# Redesigning a minibinder against a cytochrome c domain-containing protein

The target is a cytochrome c domain-containing protein from Betaproteobacteria.

Target sequence: MDGESASALYPRLAGQHHQYIAKQLGDFQSGRRKSDTMSSMAADLTPEEMLALGVFFEQKPTKARTALDADLVAVGRFVFHRGNEFSGVAACASCHGERGLGTDQLPRLAGQVPKYIESQLKSFEQRERTNDNAIMHSIASRLSELEVKAVAAYISTLN

Starting binder sequence: MSKLERIAFKLWGIGFSYDEDDPEDMRDLVEFARKYPEIMKEALELAALEEEGREFIEAYERAAR

Computed backbone of the complex, before any changes:
């Protein structure tokens, strides 16, 4: 409890695309994505079971969070929709959609736990998570610490 | 309960739909644990495999008090 949060590990899965969930379960099973907990959970899953688990969570209700820091959210809104031309950060919305709803191949971000977003961006930057074809590594490498916190806060308010 | 349902509930119980900073989520988690105590116990054991999972366990224990 020295400032680290369980939310950094455990994303909200409600409303997440079943194709994305199934891919992540397969990546945990194969070791392309690292987690002792998830590799244990995924070890005996078949591809059909992975897809069924994906559908189970995709059907859960979604919600938006209430932001605690309006100034941080305003910074995040700008980064999400416009990126940062000075540092070369592309707009997140150009891939994840104007509402952060993602696609069958890219995750829904809308309503996601901010600490999870922050931890995953850090993991992509540090190449601790590498199941992104280097795309999220490139983006995460260009985000400042403030921009990471800000975009995570803004994303959590979307639905 | 089918095998797949048990796996889904175990994933749900280790925090894949709960934010420890959201009181509604923590209330729902405590209610889930009351309804499915053996599944919650198994979920907590899995969460303990990682350091971040121990933080979840502590948040759950505070909420369940």

All structures and binding outcomes here are computer predictions, not measurements.

## 1. D25Y and L49F

With D25Y and L49F, the binder is predicted to grip the target worse than the starting design, which remains the incumbent until a mutant surpasses it. Binder Asp25, in helix 2, forms salt bridges with target Arg12 and Lys63, while binder Leu49 only grazes target Thr37. The mutant has no reliable pose, but losing a negative charge beside these basic residues is a plausible cost.

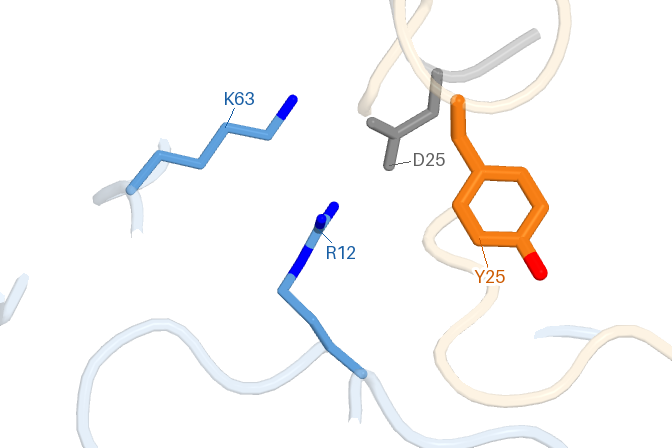
D25Y overlaid on the incumbent's pose near target Arg12 and Lys63, with the old side chain gray, the new one orange and target residues blue. In every panel, a dashed line is a polar contact in that particular model; the text follows the consensus of the predictions, so the two can differ.

## 2. I14W and D19T

If the binder acquires I14W and D19T, the complex is expected to be less stable. Binder Ile14 lightly touches target Tyr10 and Thr37, and binder Asp19, in a loop, pairs with target Arg65. The new contacts are uncertain. Threonine cannot keep the salt bridge, and tryptophan may be too bulky.

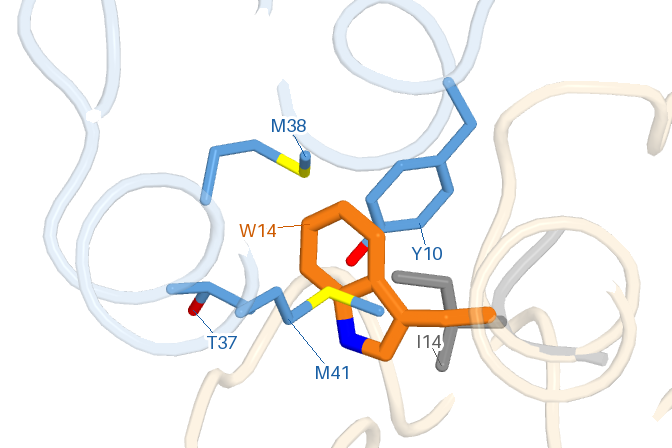
I14W near target Tyr10, Thr37, Met38 and Met41.

## 3. L46A and E52D

For L46A with E52D, predicted affinity falls below the incumbent's. Binder Leu46, in helix 3, brushes target Thr37 and Met41, while binder Glu52, in helix 4, rests against target Glu4 and Leu9. Both changes shorten a side chain and may loosen the fit, although the mutant cannot be placed with confidence.

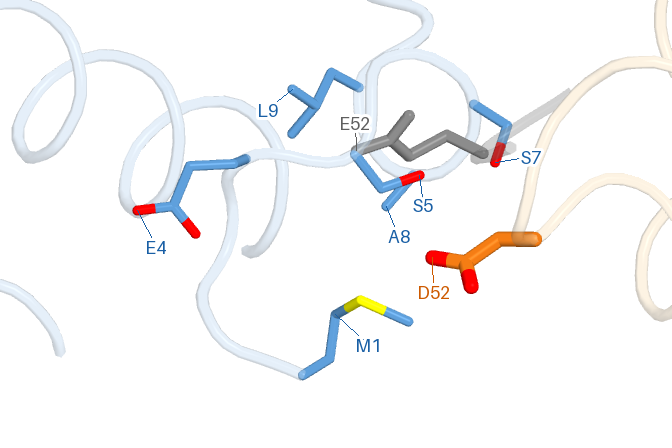
E52D near target Glu4, Ser5 and Leu9.

## 4. E50K and E58Y

With E50K and E58Y in place, the binder is predicted to underperform the incumbent. Binder Glu50 lies against target Leu9 and hydrogen-bonds to target Thr37, whereas binder Glu58 makes no lasting contact. Suspicion therefore falls on the charge reversal at position 50, but there is no dependable pose to confirm it.

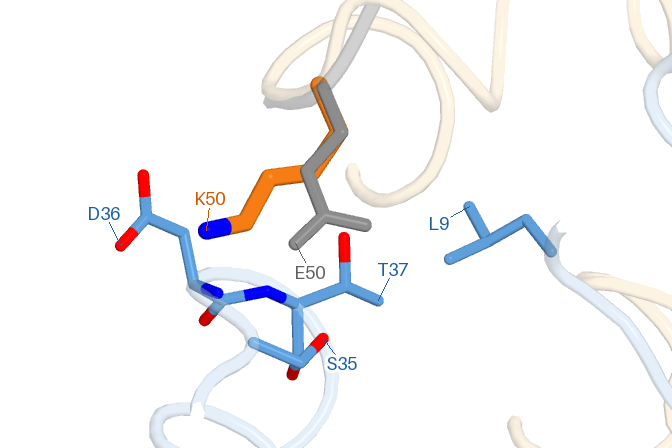
E50K overlaid on the incumbent's pose near target Leu9, Asp36 and Thr37.

## 5. E20N and E24W

Against the target, the form with E20N and E24W is predicted to perform worse than the incumbent. Binder Glu20 hydrogen-bonds to target Ser5 and Ser7, and binder Glu24 pairs with target Lys63. Both changes remove a negative charge, but the mutant's geometry is unresolved and neither can be singled out.

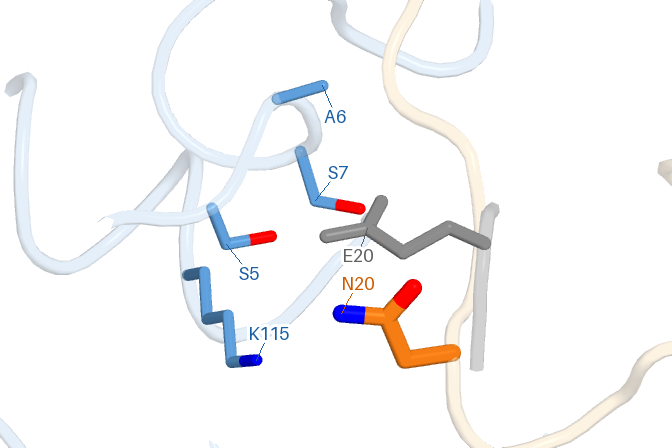
E20N overlaid on the incumbent's pose near target Ser5, Ser7 and Lys115.

## 6. L4P and A8L

The mutant carrying L4P and A8L is computed to bind more weakly than the incumbent. In helix 1, binder Leu4 sits against target Glu49 and Leu53, and binder Ala8 against target Phe56. No clear pose emerges. Proline may distort the helix, and leucine may crowd a site that suits alanine.

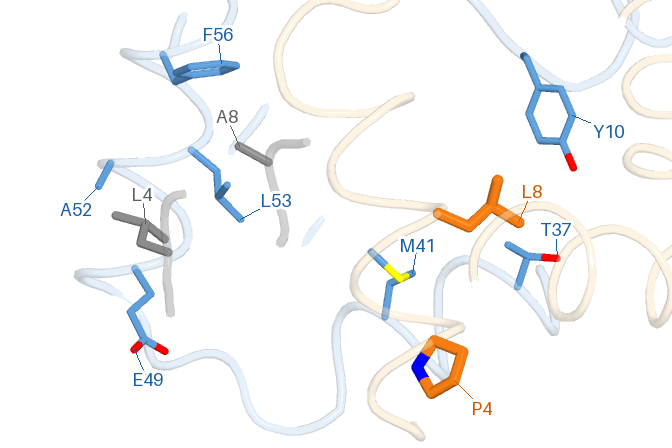
L4P and A8L overlaid on the incumbent's pose near target Glu49, Leu53 and Phe56.

## 7. W12E and I14V

With W12E and I14V, the binder is predicted to grip the target better, and both changes are kept. In helix 1, binder Trp12 only skims target Phe57, whereas its glutamate replacement lies against that ring and forms a salt bridge with target Lys60. Glutamate seems suited to this mixed site, offering methylene groups to the ring and a charge to the lysine.

Binder Val14 settles against target Met41, and binder Ser17 gains a backbone hydrogen bond with target Pro11. Either change could be responsible for the improvement.

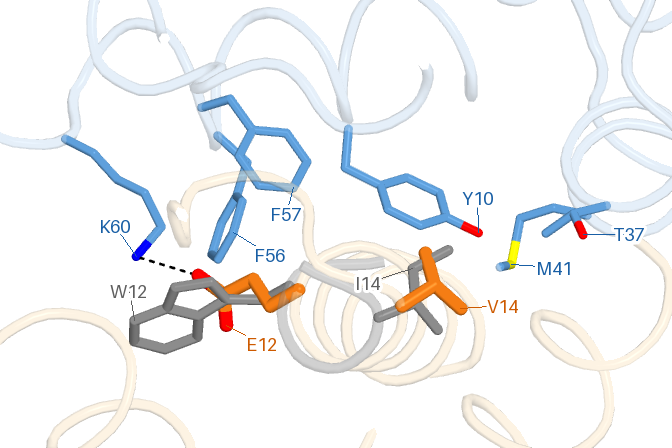
W12E and I14V near target Met41, Phe57 and Lys60.

## 8. D19Q and D25Y

If the binder acquires D19Q and D25Y, the complex is expected to be far less stable. Binder Asp19 pairs with target Arg65, and binder Asp25 with target Arg12 and Lys63. Neutral replacements cannot form these salt bridges, which may explain the large loss, though the mutant's own contacts are unknown.

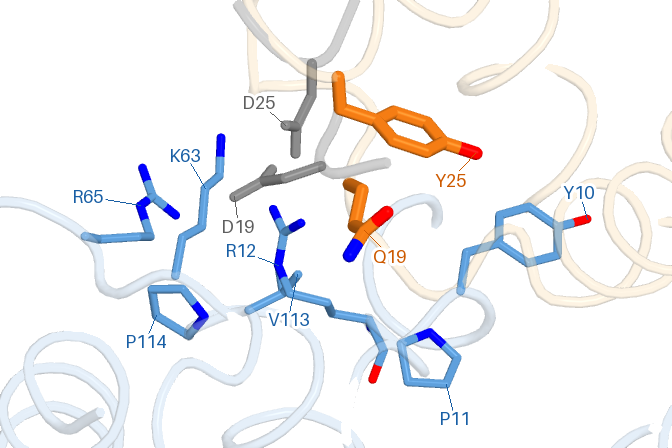
D19Q and D25Y overlaid on the incumbent's pose near target Arg12, Lys63 and Arg65.

## 9. S17N

For S17N, predicted affinity improves over the incumbent's, and the change is carried forward. Binder Ser17 uses its backbone to hydrogen-bond with target Pro11 and Arg12. Asparagine preserves those bonds, adds others to the backbone of target Leu13 and Ala14, and nestles against that leucine. Its longer amide side chain apparently reaches groups that serine's hydroxyl cannot. Binder Glu20 and Glu55 also gain contact with target Ser5. Because the change is made alone, it earns the credit.

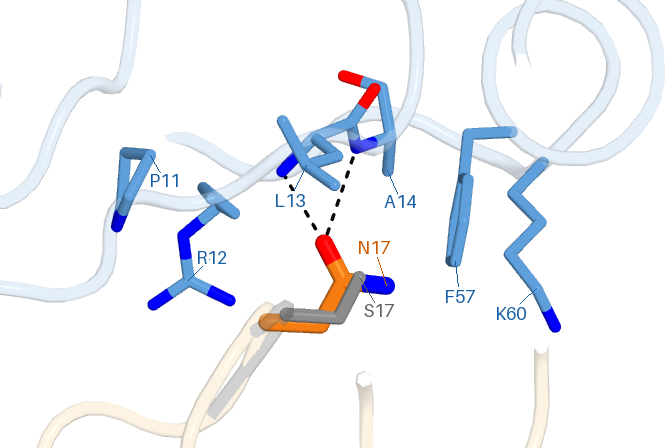
S17N near target Pro11, Arg12, Leu13 and Ala14.

## 10. N17S and E20P

With N17S and E20P in place, the binder is predicted to underperform the incumbent. Restoring binder Ser17 gives up the bonds to target Leu13 and Ala14 and leaves only glancing contacts there. Binder Pro20 rests on target Ser7 but lacks glutamate's hydrogen bonds and its salt bridge with target Lys115. The reversion undoes the previous gain, so proline's share is unclear.

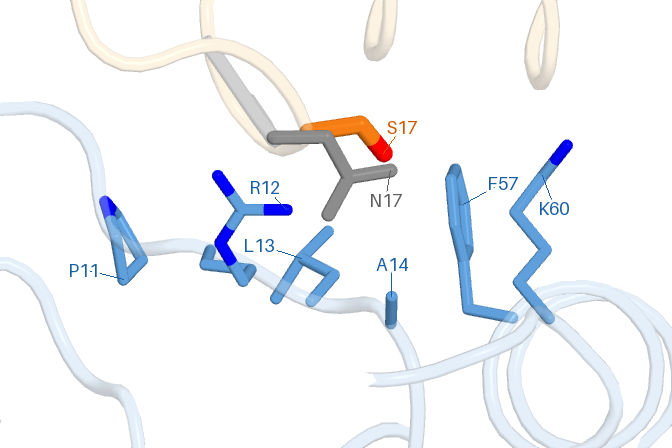
N17S near target Pro11, Arg12, Leu13 and Ala14.

## 11. F9L and E24Q

Against the target, the form with F9L and E24Q is predicted to perform on a par with the incumbent, and neither change is adopted. Binder position 9 loses its contact with target Phe56, and position 24 its salt bridge with target Lys63. Both interactions appear dispensable, the latter perhaps because binder Asp22 and Asp25 engage the same lysine.

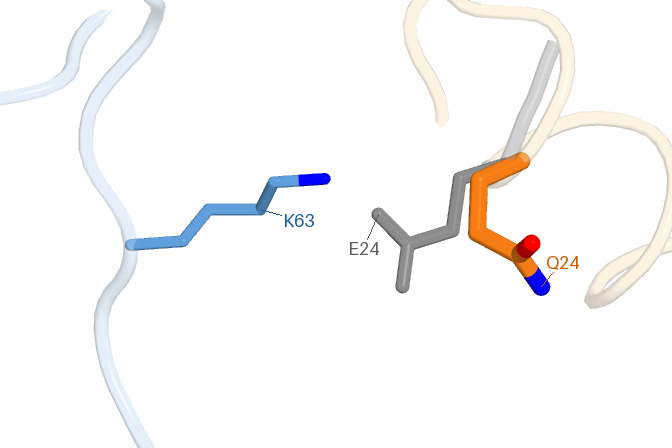
E24Q near target Lys63.

## 12. L4I and N17I

The mutant carrying L4I and N17I is computed to bind more weakly than the incumbent. Binder Ile4 keeps leucine's contacts with target Glu49, Ala52 and Leu53. Binder Ile17 leans on target Phe57 and Lys60 but loses the hydrogen bonds to target Pro11, Leu13 and Ala14. The likelier cause is thus position 17, where nonpolar contact seems a poor substitute for an amide.

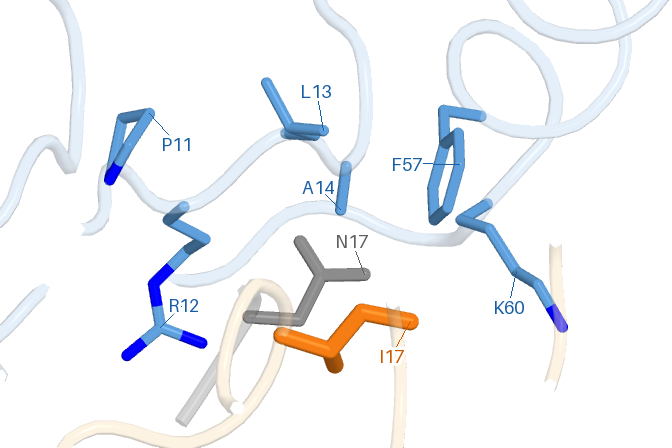
N17I near target Leu13, Ala14, Phe57 and Lys60.

## 13. N17L and D19W

With N17L and D19W, the binder is predicted to grip the target far worse. Without a trustworthy pose, the explanation rests on chemistry. Leucine cannot reproduce the side-chain hydrogen bonds of binder Asn17, and tryptophan cannot replace binder Asp19 in its salt bridge with target Arg65.

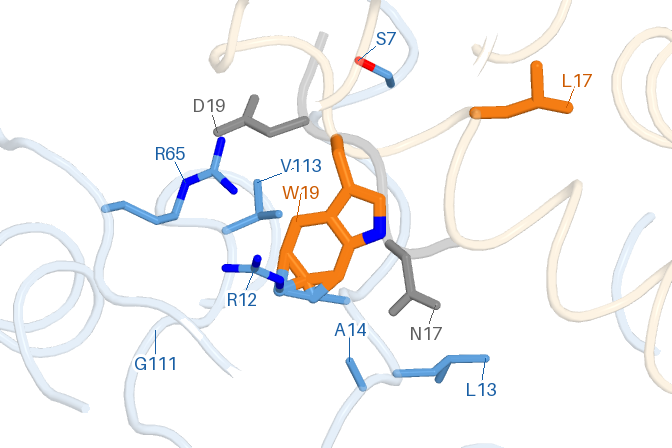
N17L and D19W near target Leu13, Ala14, Arg65 and Val113.

## 14. D22L and E52R

If the binder acquires D22L and E52R, the complex is expected to be far less stable. Binder Asp22 pairs with target Lys63, while binder Glu52 fits against target Glu4, Ser5 and Leu9. Leucine removes a charge partner and arginine may be too long for its site, but the mutant's placement is too uncertain to tell.

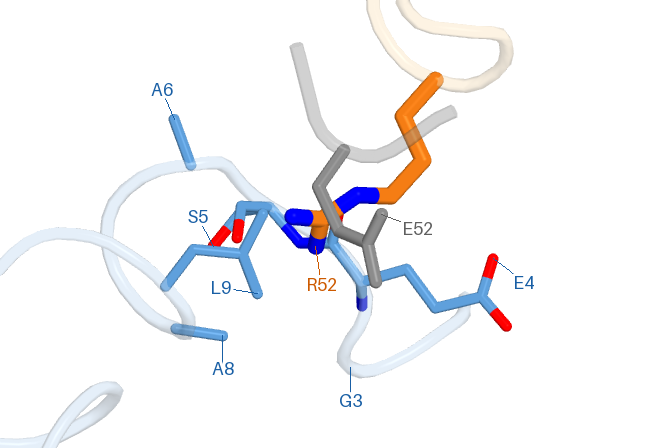
E52R overlaid on the incumbent's pose near target Glu4, Ser5 and Leu9.

## 15. A8D and F16E

For A8D with F16E, predicted affinity drops far below the incumbent's. Binder Ala8 meets target Phe56 and Phe57, and binder Phe16 sits among target Tyr10, Pro11, Leu13 and Met38. No convincing pose results, plausibly because burying carboxylates against these hydrophobic surfaces strips them of water without compensation.

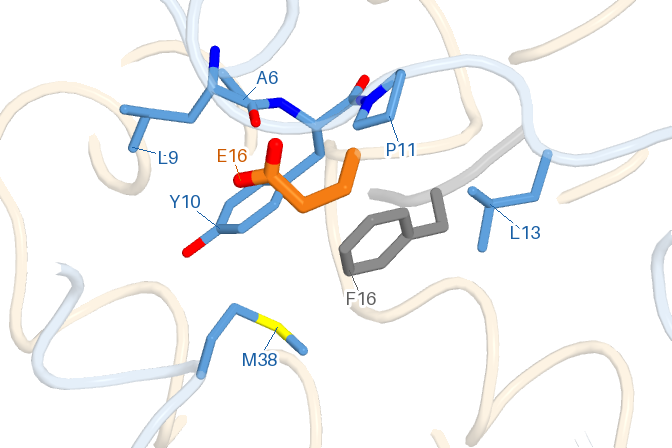
F16E overlaid on the incumbent's pose near target Tyr10, Pro11, Leu13 and Met38.

## 16. E20M and E50D

With E20M and E50D in place, the binder is predicted to outperform the incumbent, and it takes over that role. Binder Glu50 hydrogen-bonds to target Tyr10 and Thr37. The shorter aspartate bonds to target Ser35 and Thr37 and to the backbone of target Asp36 and Thr37, despite the like charge of Asp36. Binder Met20 gives up glutamate's polar contacts and finds no stable partner. The contacts point to binder Asp50 as the source of the gain, but neither change is tested alone.

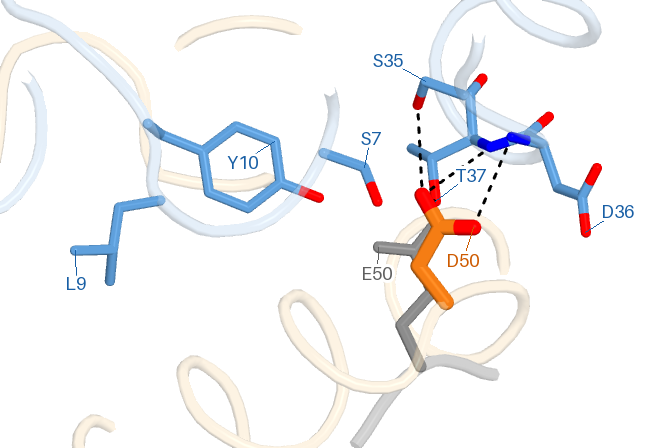
E50D near target Tyr10, Ser35, Asp36 and Thr37.

## 17. F16M and N17W

Against the target, the form with F16M and N17W is predicted to perform far worse than the incumbent. Methionine keeps binder position 16 hydrophobic, whereas tryptophan puts a large ring where binder Asn17 bonds to the target backbone. The ring seems the likelier culprit, although the new contacts cannot be established.

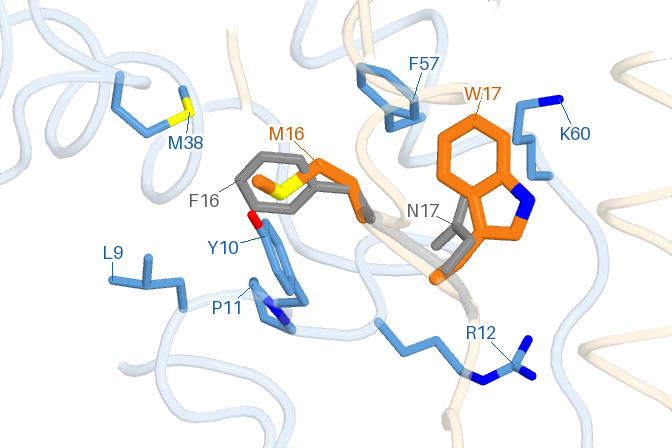
F16M and N17W near target Tyr10, Pro11, Arg12 and Met38.

## 18. F16L and F56Y

The mutant carrying F16L and F56Y is computed to bind more strongly than the incumbent, and both changes are kept. Binder Leu16 retains contact with target Pro11, Leu13 and Met38 but releases target Tyr10. Binder Tyr56, in helix 4, now lies against that tyrosine, whereas binder Phe56 has no persistent contact in the previous design. The changes may therefore complement each other, though their separate effects are unknown.

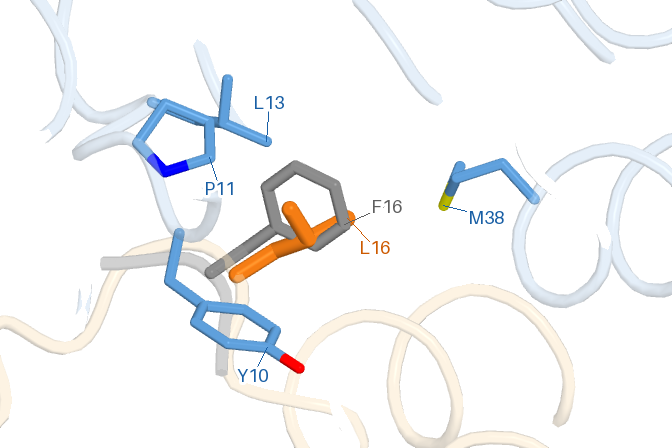
F16L near target Tyr10, Pro11, Leu13 and Met38.

## 19. G53I

With G53I, the binder is predicted to grip the target far worse. Binder Gly53, in helix 4, lies just within reach of target Tyr10. The mutant yields no reliable pose, but a branched side chain probably obstructs this close approach. A residue with little contact can matter for the room it leaves.

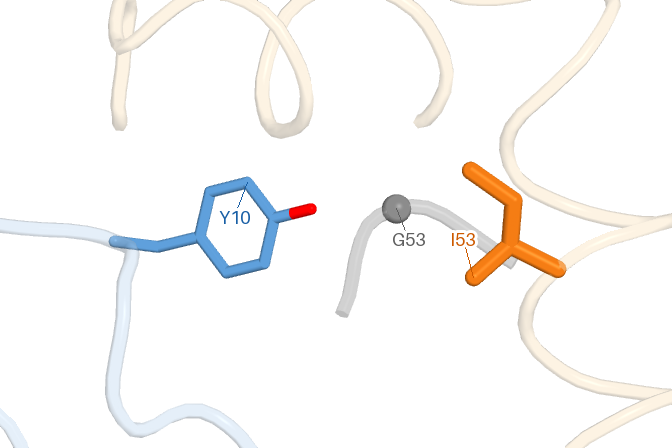
G53I overlaid on the incumbent's pose near target Tyr10.

## The resulting design and the target's preferences

The best design is mutant 18, which carries W12E, I14V, F16L, S17N, E20M, E50D and F56Y. It is predicted to bind far better than the starting design, and its interface is modelled with confidence.

Final binder sequence: MSKLERIAFKLEGVGLNYDMDDPEDMRDLVEFARKYPEIMKEALELAALDEEGREYIEAYERAAR

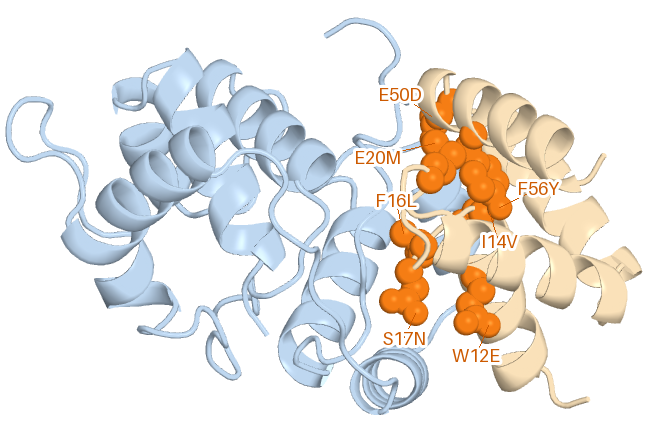
The final complex, with the target pale blue, the binder pale orange and side chains that differ from the start as orange spheres.

The predictions favor a nonpolar face on helix 1, where binder Leu4, Ile7, Ala8 and Leu11 cover the target surface around Met41, Leu53, Phe56 and Phe57, with binder Glu12 reaching target Lys60 alongside. In the following loop they favor a hydrophobic residue at position 16 and, on the clearest evidence, asparagine at 17 to bond with the target backbone. Acidic binder residues at 19, 22 and 25 complement target Arg65, Lys63 and Arg12. Binder Asp50 appears to suit target Ser35 to Thr37, and binder Glu52 and Tyr56 meet target Leu9 and Tyr10.

The predictions disfavor bulk at binder position 53. Less certainly, since the changes come in pairs, they also disfavor proline in helix 1, negative charge at 8 or 16, replacement of Asn17 or Glu52, and loss of the aspartates at 19, 22 and 25.